# Fitting a nanobody to acyl carrier protein

The starting design is a nanobody modelled with its CDR3 loop and one framework face lying against the target, a bacterial acyl carrier protein.

Target sequence: MTTTLEGLRAILVKDYQLDPDAVTLDAPLEGLGIDSLGVAELMFTVEDQFRIRLSPDAVPLTTVGDVVRHIDELTAMQHGGDAQIGVVMMESSCVR

Starting nanobody: QVQLVESGGGSVQAGGSLRLSCAASGVTLSNLDNGWFRQAPGKQREFVAAILVEDGSTYYADSVKGRFTITRDNAKNTMYLQMDSLKPEDTAVYYCNAWLLLPGFVLKNYWGQGTQVTVSS

Predicted starting complex, target first:
């Protein structure tokens, strides 16, 4: 099962060529060199990969952990009536 | 309530032109970064063009440079994508997007619903 953090790290490494060791939950996105256009691109990639629609509300994205939290919150909220989930598509595989 | 509404999509032969419009309400586009993104069948969304609020700079994907032009009409609160020399590879759903990264890395992000562009060879 791929965690949200692992999925996000893969995007950041592949598409932004970041060091995987720099992508920690407390890492500031600004400190990773992601600017305004990069954030917009990251958000649509996240929407497509995790099969979520991000809220237009002001969303704090200060750290990688903020992004992970928002993905998890939106996955839970938007797939409560629909079990189709992109990277977190294995909800039925949760260990008991 | 913020809305972005795309229009101007349609079918055109290769080599033709289209102009997409994105009309905004509930938000002022000149105070935001603005852009166009597209999604071809079976592919992830990709960046097409942007105009940034900070300095008004425009950016284009390599695949569209010299063929597409992003502009904005502040009086109409509408942004445009002029698409010239269209190719079958430009076939996609085109989305307008407006965003602002606030101090503290707080994102506001608005998407339109998309307009289909089809370029036949």
């Amino acid at each position: 099962m791929t965690t949200t953090l692992e999925g996000l790290r893969a995007i950041l490494v592949k598409d932004y060529q970041l060091d995987p060791d720099a992508v920690t939950l407390d890492a500031p996105l600004e400190g990773l060199g992601i600017d305004s256009l990069g954030v917009a691109e990251l958000m649509f990639t996240v929407e497509d990969q995790f099969r979520i629609r991000l809220s237009p509300d002001a969303v704090p994205l200060t750290t990688v952990g903020d992004v992970v939290r928002h993905i998890d919150e939106l996955t839970a909220m938007q797939h409560g009536g629909d079990a189709q989930i992109g990277v977190v598509m294995m909800e039925s595989s949760c260990v008991r | 309530q913020v809305q972005l509404v795309e229009s101007g999509g349609g079918s055109v032969q290769a080599g033709g032109s289209l102009r997409l419009s994105c009309a905004a309400s509930g938000v002022t586009l000149s105070n935001l970064d603005n852009g166009w993104f597209r999604q071809a069948p079976g592919k992830q969304r990709e960046f097409v063009a942007a105009i940034l609020v900070e300095d008004g700079s425009t950016y284009y994907a390599d695949s569209v440079k010299g063929r597409f032009t992003i502009t904005r009409d502040n009086a109409k609160n509408t942004m445009y994508l002029q698409m010239d020399s269209l190719k079958p590879e430009d076939t996609a759903v085109y989305y307008c997007n407006a965003w602002l990264l606030l101090p503290g890395f707080v994102l506001k992000n608005y998407w339109g619903q998309g307009t289909q562009v089809t370029v036949s060879s």

Numbering runs sequentially along each chain and follows no antibody scheme. In the binder's CDR3, Phe105 and Leu107 form backbone hydrogen bonds with target loop residues Leu61 and Val59, while Trp99 and Leu101 cover the target helix from Ser36 to Ala40. From the framework, Phe37, Arg45 and Trp111 gather around target Phe44.

Every structure here is computed, and every effect on binding comes from a calculation rather than an experiment. Each variant edits the template, meaning the best binder so far, and its edits are carried forward only if it improves on that template.

## The CDR3 loop

Problem: What does L107Y+Y110L do?

Solution: The predicted effect is neutral. Tyr107 keeps leucine's contacts with target Val39, Met43, Val59 and Leu61 and adds Ala40, but Leu110 loses tyrosine's packing on target Pro56. A gain and a loss may be cancelling.

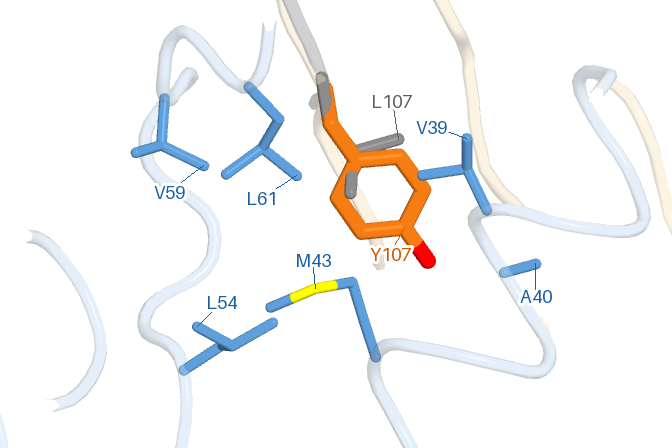
L107Y beside target Val39, Ala40 and Met43, with the old side chain gray, the new one orange and target residues blue. Only one of the repeated predictions is pictured each time, with dashes for its possible hydrogen bonds; the text goes by what most predictions agree on, which may be fewer bonds.

Problem: How does L101H+V106L fare?

Solution: Its predicted effect is negative. In the template, Leu101 rests on target Ser36 and Val39, and Val106 on target Ala58 and Pro60. The variant cannot be placed reliably. Polar histidine may suit the target's valine poorly, but neither edit is tested alone.

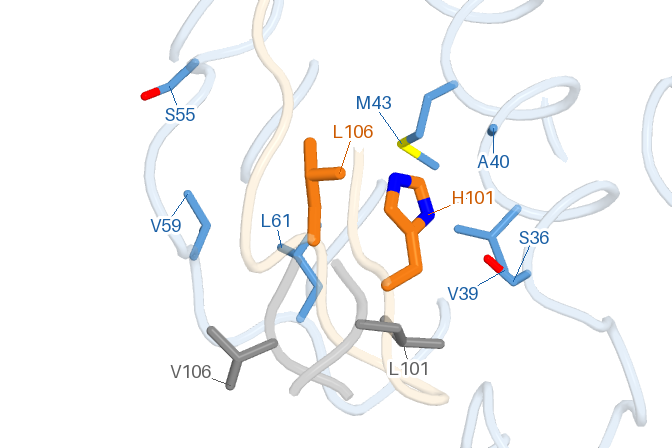
L101H+V106L near target Ser36, Val39 and Val59.

Problem: What happens when G104L adds a side chain to the loop?

Solution: The predicted effect is negative. Gly104 hydrogen-bonds through its backbone to target Thr62. Leucine could in principle do the same, and with its pose uncertain, the contacts offer no explanation.

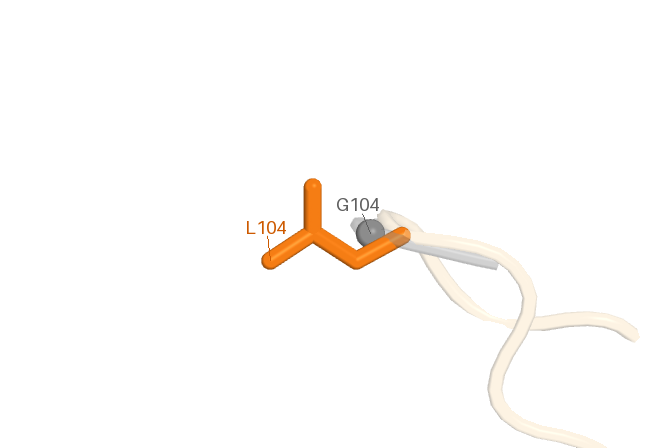
G104L, with no target residue close enough to be drawn.

Problem: What of D33Q+F105H, spanning CDR1 and CDR3?

Solution: The pair has a negative predicted effect. Template Asp33 hydrogen-bonds to target Ser36, and Phe105 lies among target Leu29, Glu30, Val39 and Leu61. No dependable pose emerges. Glutamine's extra length could disturb the bond, or histidine could fit that largely nonpolar pocket poorly.

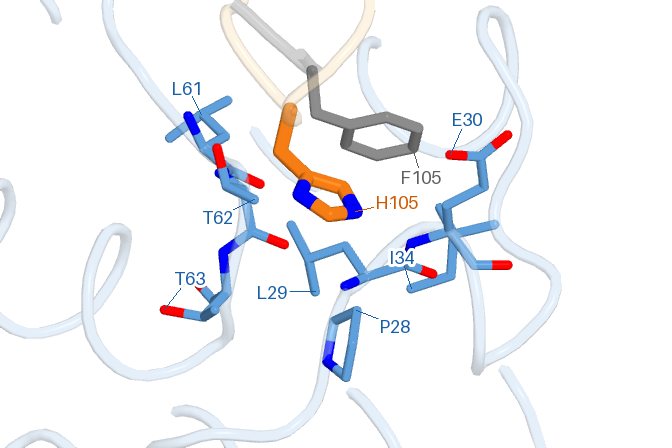
F105H laid onto the template's pose, among target Leu29, Glu30 and Leu61.

## Around target Leu37 and Pro56

Problem: How does A50I in CDR2 compare?

Solution: Here the predicted effect is negative. Ala50 only grazes target Leu37, and the variant's placement is uncertain. A branched isoleucine may need more room than this site offers.

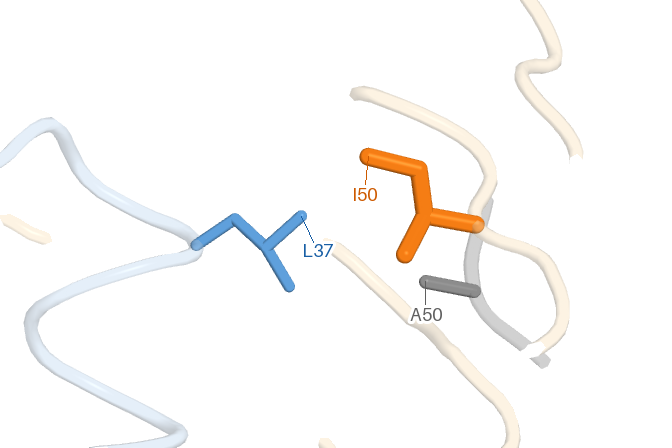
A50I next to target Leu37.

Problem: What follows from W99V in CDR3?

Solution: A negative effect is predicted. Trp99 packs against target Leu37 and Ala40 and hydrogen-bonds to both the side chain and backbone of target Ser36. Valine has neither the broad ring nor a side-chain donor, which plausibly explains why no convincing complex results.

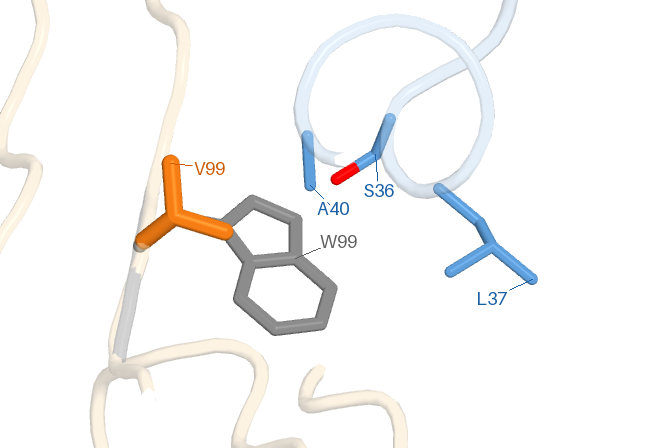
W99V laid onto the template's pose, with target Ser36, Leu37 and Ala40.

Problem: And Y110R, at the far end of CDR3?

Solution: The predicted effect is negative. Tyr110 leans on target Pro56, a common pairing of aromatic ring and proline. Flexible, charged arginine may replace it poorly, though the modelled pose is too doubtful to tell.

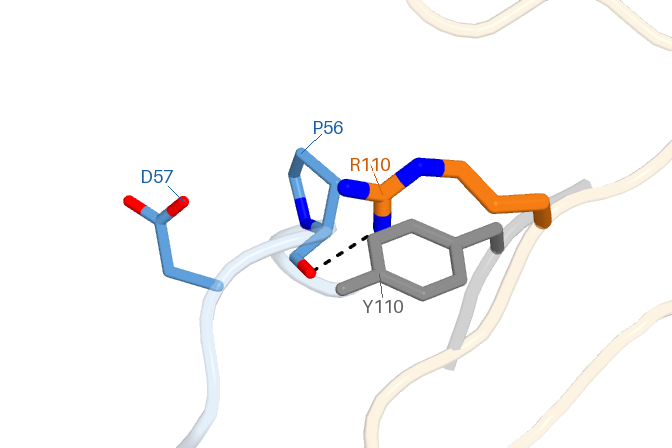
Y110R beside target Pro56 and Asp57.

Problem: What does Y59L+F105N bring?

Solution: Its predicted effect is negative. Two binder rings disappear, CDR2's Tyr59 from target Leu37 and Phe105 from the pocket by target Leu29, and no reliable pose remains. Lost packing is a likely cause, but the edits cannot be separated.

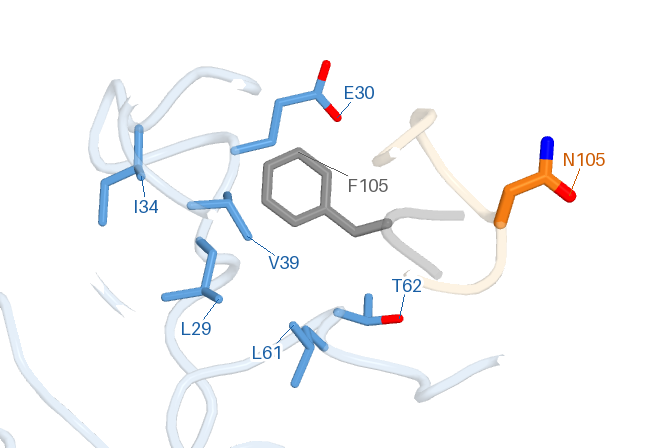
F105N laid onto the template's pose, near target Leu29, Val39 and Leu61.

## Between the target's helix and loop

Problem: How does F105Y+L107Y fare?

Solution: The predicted effect is strongly positive, and this becomes the template. Tyr105 gives up packing on target Leu61 but keeps the backbone bond to it and gains a hydrogen bond to the backbone of target Ile34, presumably through its hydroxyl. Tyr107 extends leucine's packing to target Ala40, Leu54 and Val59. Elsewhere, binder Gln44 meets target Asp48, while binder Val106 loosens from target Pro60. Both the polar anchor and the broader packing may contribute.

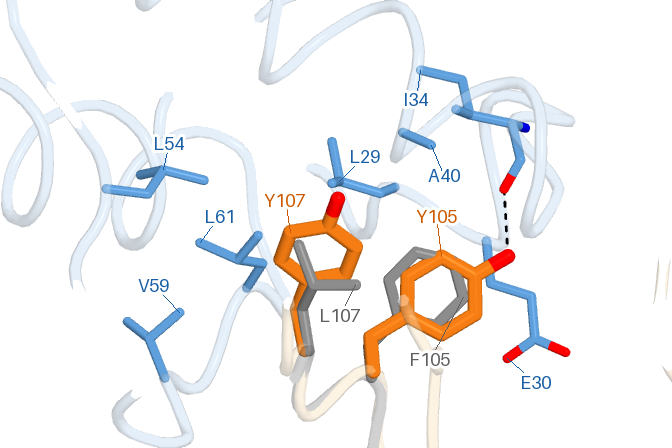
F105Y+L107Y with target Leu29, Ile34, Ala40 and Leu54.

Problem: What does Y105W+V106L do to this template?

Solution: The predicted effect is negative. Trp105 adds packing on target Leu61 and Thr62, and Leu106 reaches target Pro60. However, the bond to target Ile34 goes, as does binder Leu101's packing on target Val39. The new contacts apparently do not repay those losses.

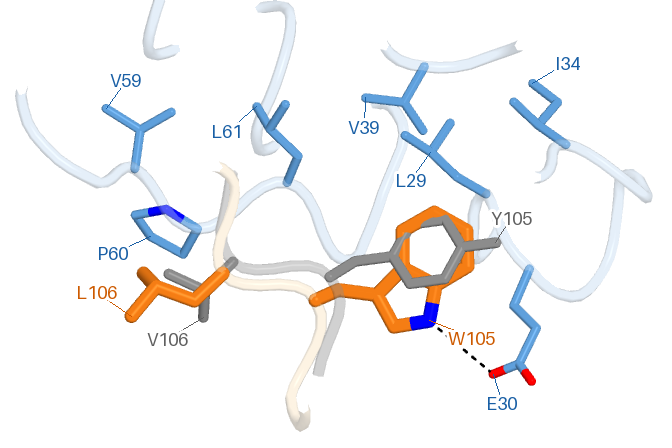
Y105W+V106L near target Ile34, Val39 and Pro60.

Problem: What if V106W+Y107V shifts the aromatic ring by one position?

Solution: A strongly negative effect is predicted. Trp106 settles on target Ala58, Val59 and Pro60, which valine only brushed. Val107 keeps its backbone bond but loses packing on target Ala40, Leu54 and Val59. Bulk seems more useful at binder position 107 than at 106.

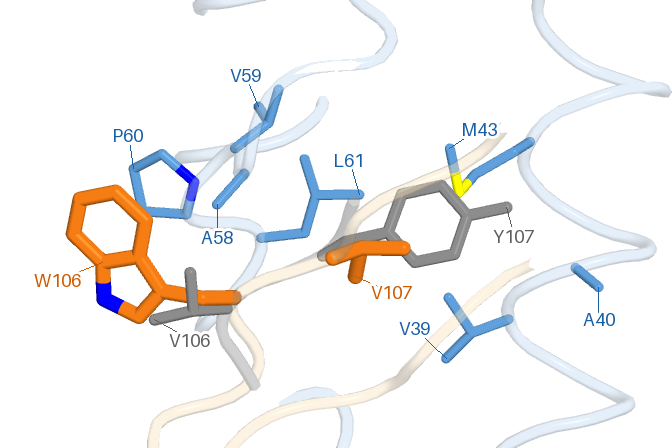
V106W+Y107V with target Ala40, Met43, Val59 and Pro60.

Problem: How does N109T, further along CDR3, compare?

Solution: Its predicted effect is positive, so Thr109 joins the template. Asn109 merely skims target Leu54, Ser55 and Pro56, whereas threonine packs against Leu54. Its methyl group probably suits that nonpolar neighbour better than an amide does.

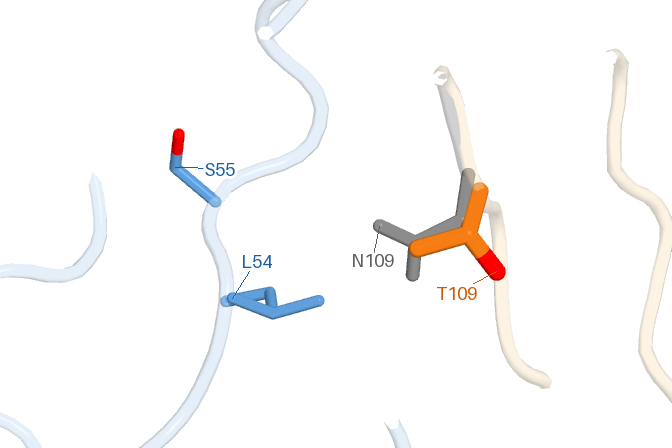
N109T beside target Leu54 and Ser55.

Problem: What comes of V106L+Y110V?

Solution: Together they have a negative predicted effect. Leu106 makes firmer contact with target Ala58, Val59 and Pro60, but Val110 loses target Pro56 and finds no lasting partner. That loss may dominate, although leucine could carry its own cost.

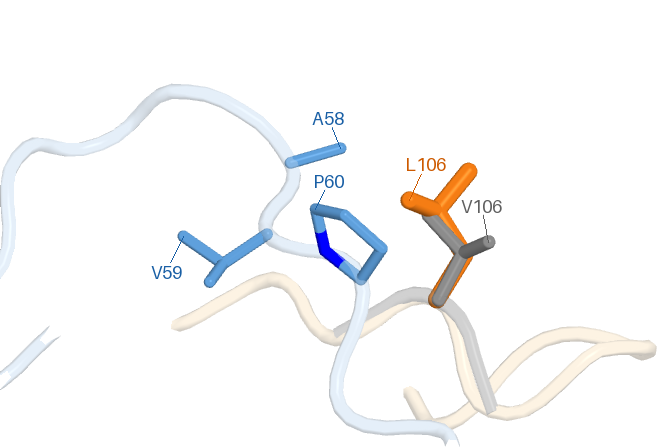
V106L against target Ala58, Val59 and Pro60.

Problem: What happens when Y107L restores the original leucine?

Solution: The predicted effect is strongly negative. The backbone bond to target Val59 survives, but packing on target Ala40 and Val59 is lost. This single edit shows that Tyr107 matters in this template, probably because its ring spans helix and loop more fully.

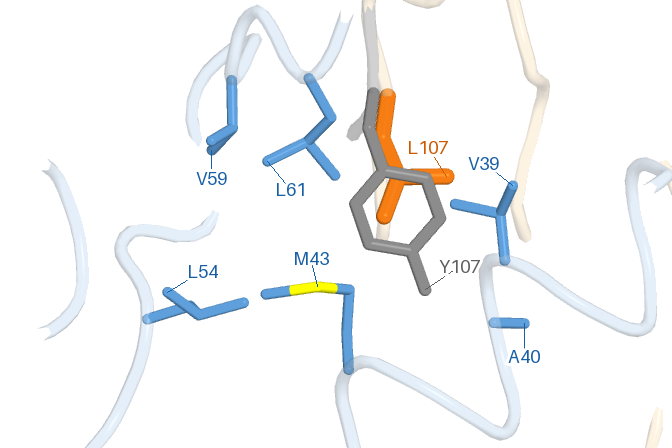
Y107L among target Val39, Ala40, Met43 and Val59.

## Along target Pro56 to Thr62

Problem: How does G104H+Y107E fare?

Solution: Its predicted effect is strongly negative. The template's Gly104 bonds to target Thr62, and Tyr107 covers a nonpolar patch including target Val39, Met43 and Leu61. The variant has no trustworthy pose, and burying a charged glutamate in that patch is likely to be costly.

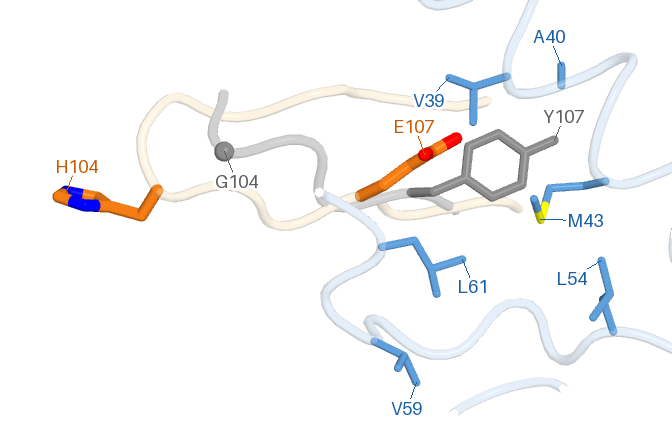
G104H+Y107E with target Val39, Met43 and Leu61.

Problem: And G104H alone?

Solution: The predicted effect is neutral, and glycine stays. Histidine preserves the backbone bond to target Thr62, which points to Y107E as the source of the previous loss. It also shows that position 104 can accept a side chain, although leucine fared worse on the starting template.

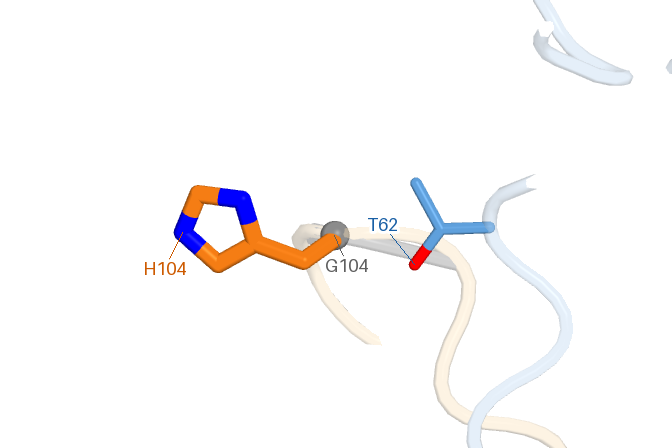
G104H next to target Thr62.

Problem: What does V106I+Y110H do?

Solution: A positive effect is predicted, and both edits enter the template. Ile106 turns a glancing contact with target Pro60 into packing, while His110 touches target Pro56 more lightly than tyrosine did. Isoleucine's extra carbon may help while preserving valine's branching, but neither edit can be credited alone.

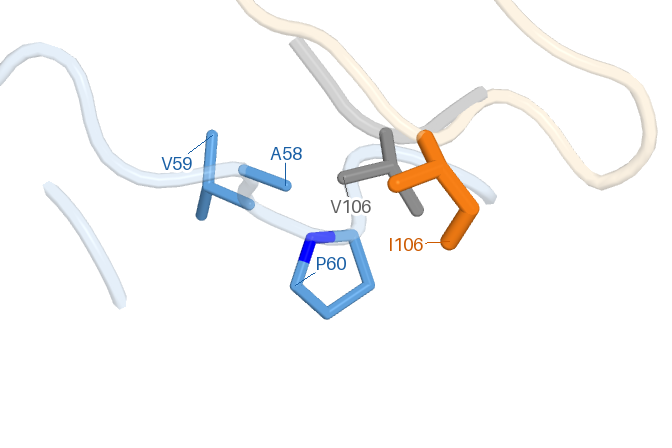
V106I beside target Ala58, Val59 and Pro60.

## The pocket by target Leu29 and Ile34

Problem: What follows from Y105R+K108V?

Solution: The predicted effect is strongly negative. Template Tyr105 packs on target Leu29, Glu30 and Val39 and bonds to Ile34, while Lys108 rests on target Ala58. The variant cannot be positioned with confidence. Even with target Glu30 nearby, arginine may be a poor substitute for a ring, and K108V may also contribute.

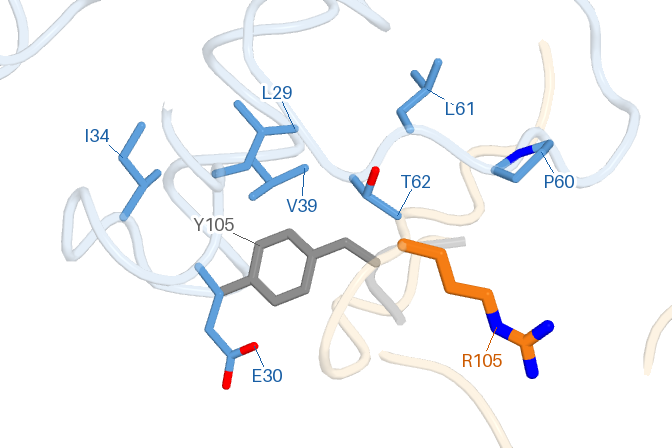
Y105R among target Leu29, Glu30, Ile34 and Val39.

Problem: How does D33F+Y105G compare?

Solution: This pair has a strongly negative predicted effect. Phe33 cannot reproduce aspartate's hydrogen bond to target Ser36, and Gly105 has no side chain to fill tyrosine's pocket. Either loss could explain the lack of a credible pose.

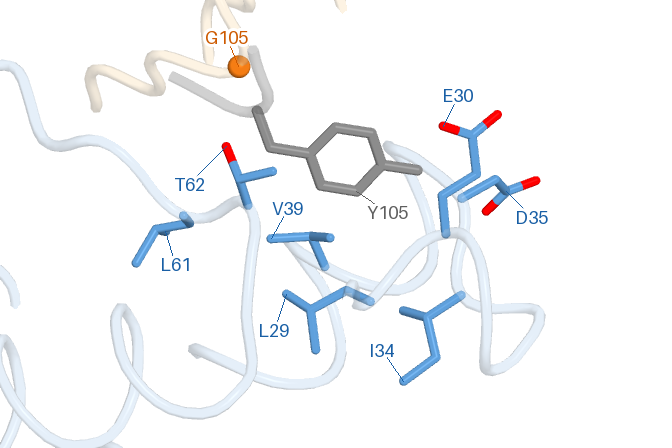
Y105G near target Leu29, Ile34 and Leu61.

## The whole interface

The best design carries F105Y+V106I+L107Y+N109T+Y110H. Relative to the start, the predicted effect is strongly positive, and the interface is modelled with moderate confidence.

Final nanobody: QVQLVESGGGSVQAGGSLRLSCAASGVTLSNLDNGWFRQAPGKQREFVAAILVEDGSTYYADSVKGRFTITRDNAKNTMYLQMDSLKPEDTAVYYCNAWLLLPGYIYKTHWGQGTQVTVSS

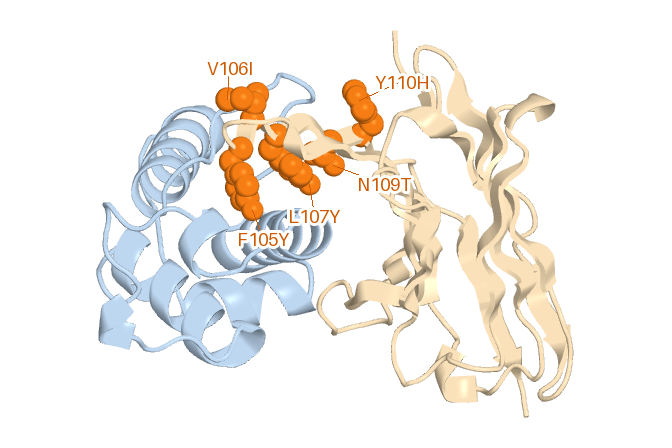
The final complex, with the target pale blue, the binder pale orange and side chains that differ from the start as orange spheres.

The predictions favor a CDR3 that pairs its backbone with target Val59 and Leu61 and presents two tyrosines. Tyr107, the best supported, covers the nonpolar patch around target Ala40 and Met43, while Tyr105 combines ring packing with a hydrogen bond to target Ile34. Modest branched side chains fit alongside them: Thr109 against target Leu54 and Ile106, tested only with His110, against target Pro60.

They also favor keeping binder Trp99 and Asp33 as hydrogen-bond partners for target Ser36, and a small residue at binder position 50. The framework, never edited, supplies Phe37 and Trp111 against target Phe44, Phe47 against target Leu37, and salt bridges from Arg45 to target Glu47 and Asp48.

The predictions argue against small or charged residues at binder positions 105 and 107, and against pursuing extra contact at 106 at the expense of either tyrosine.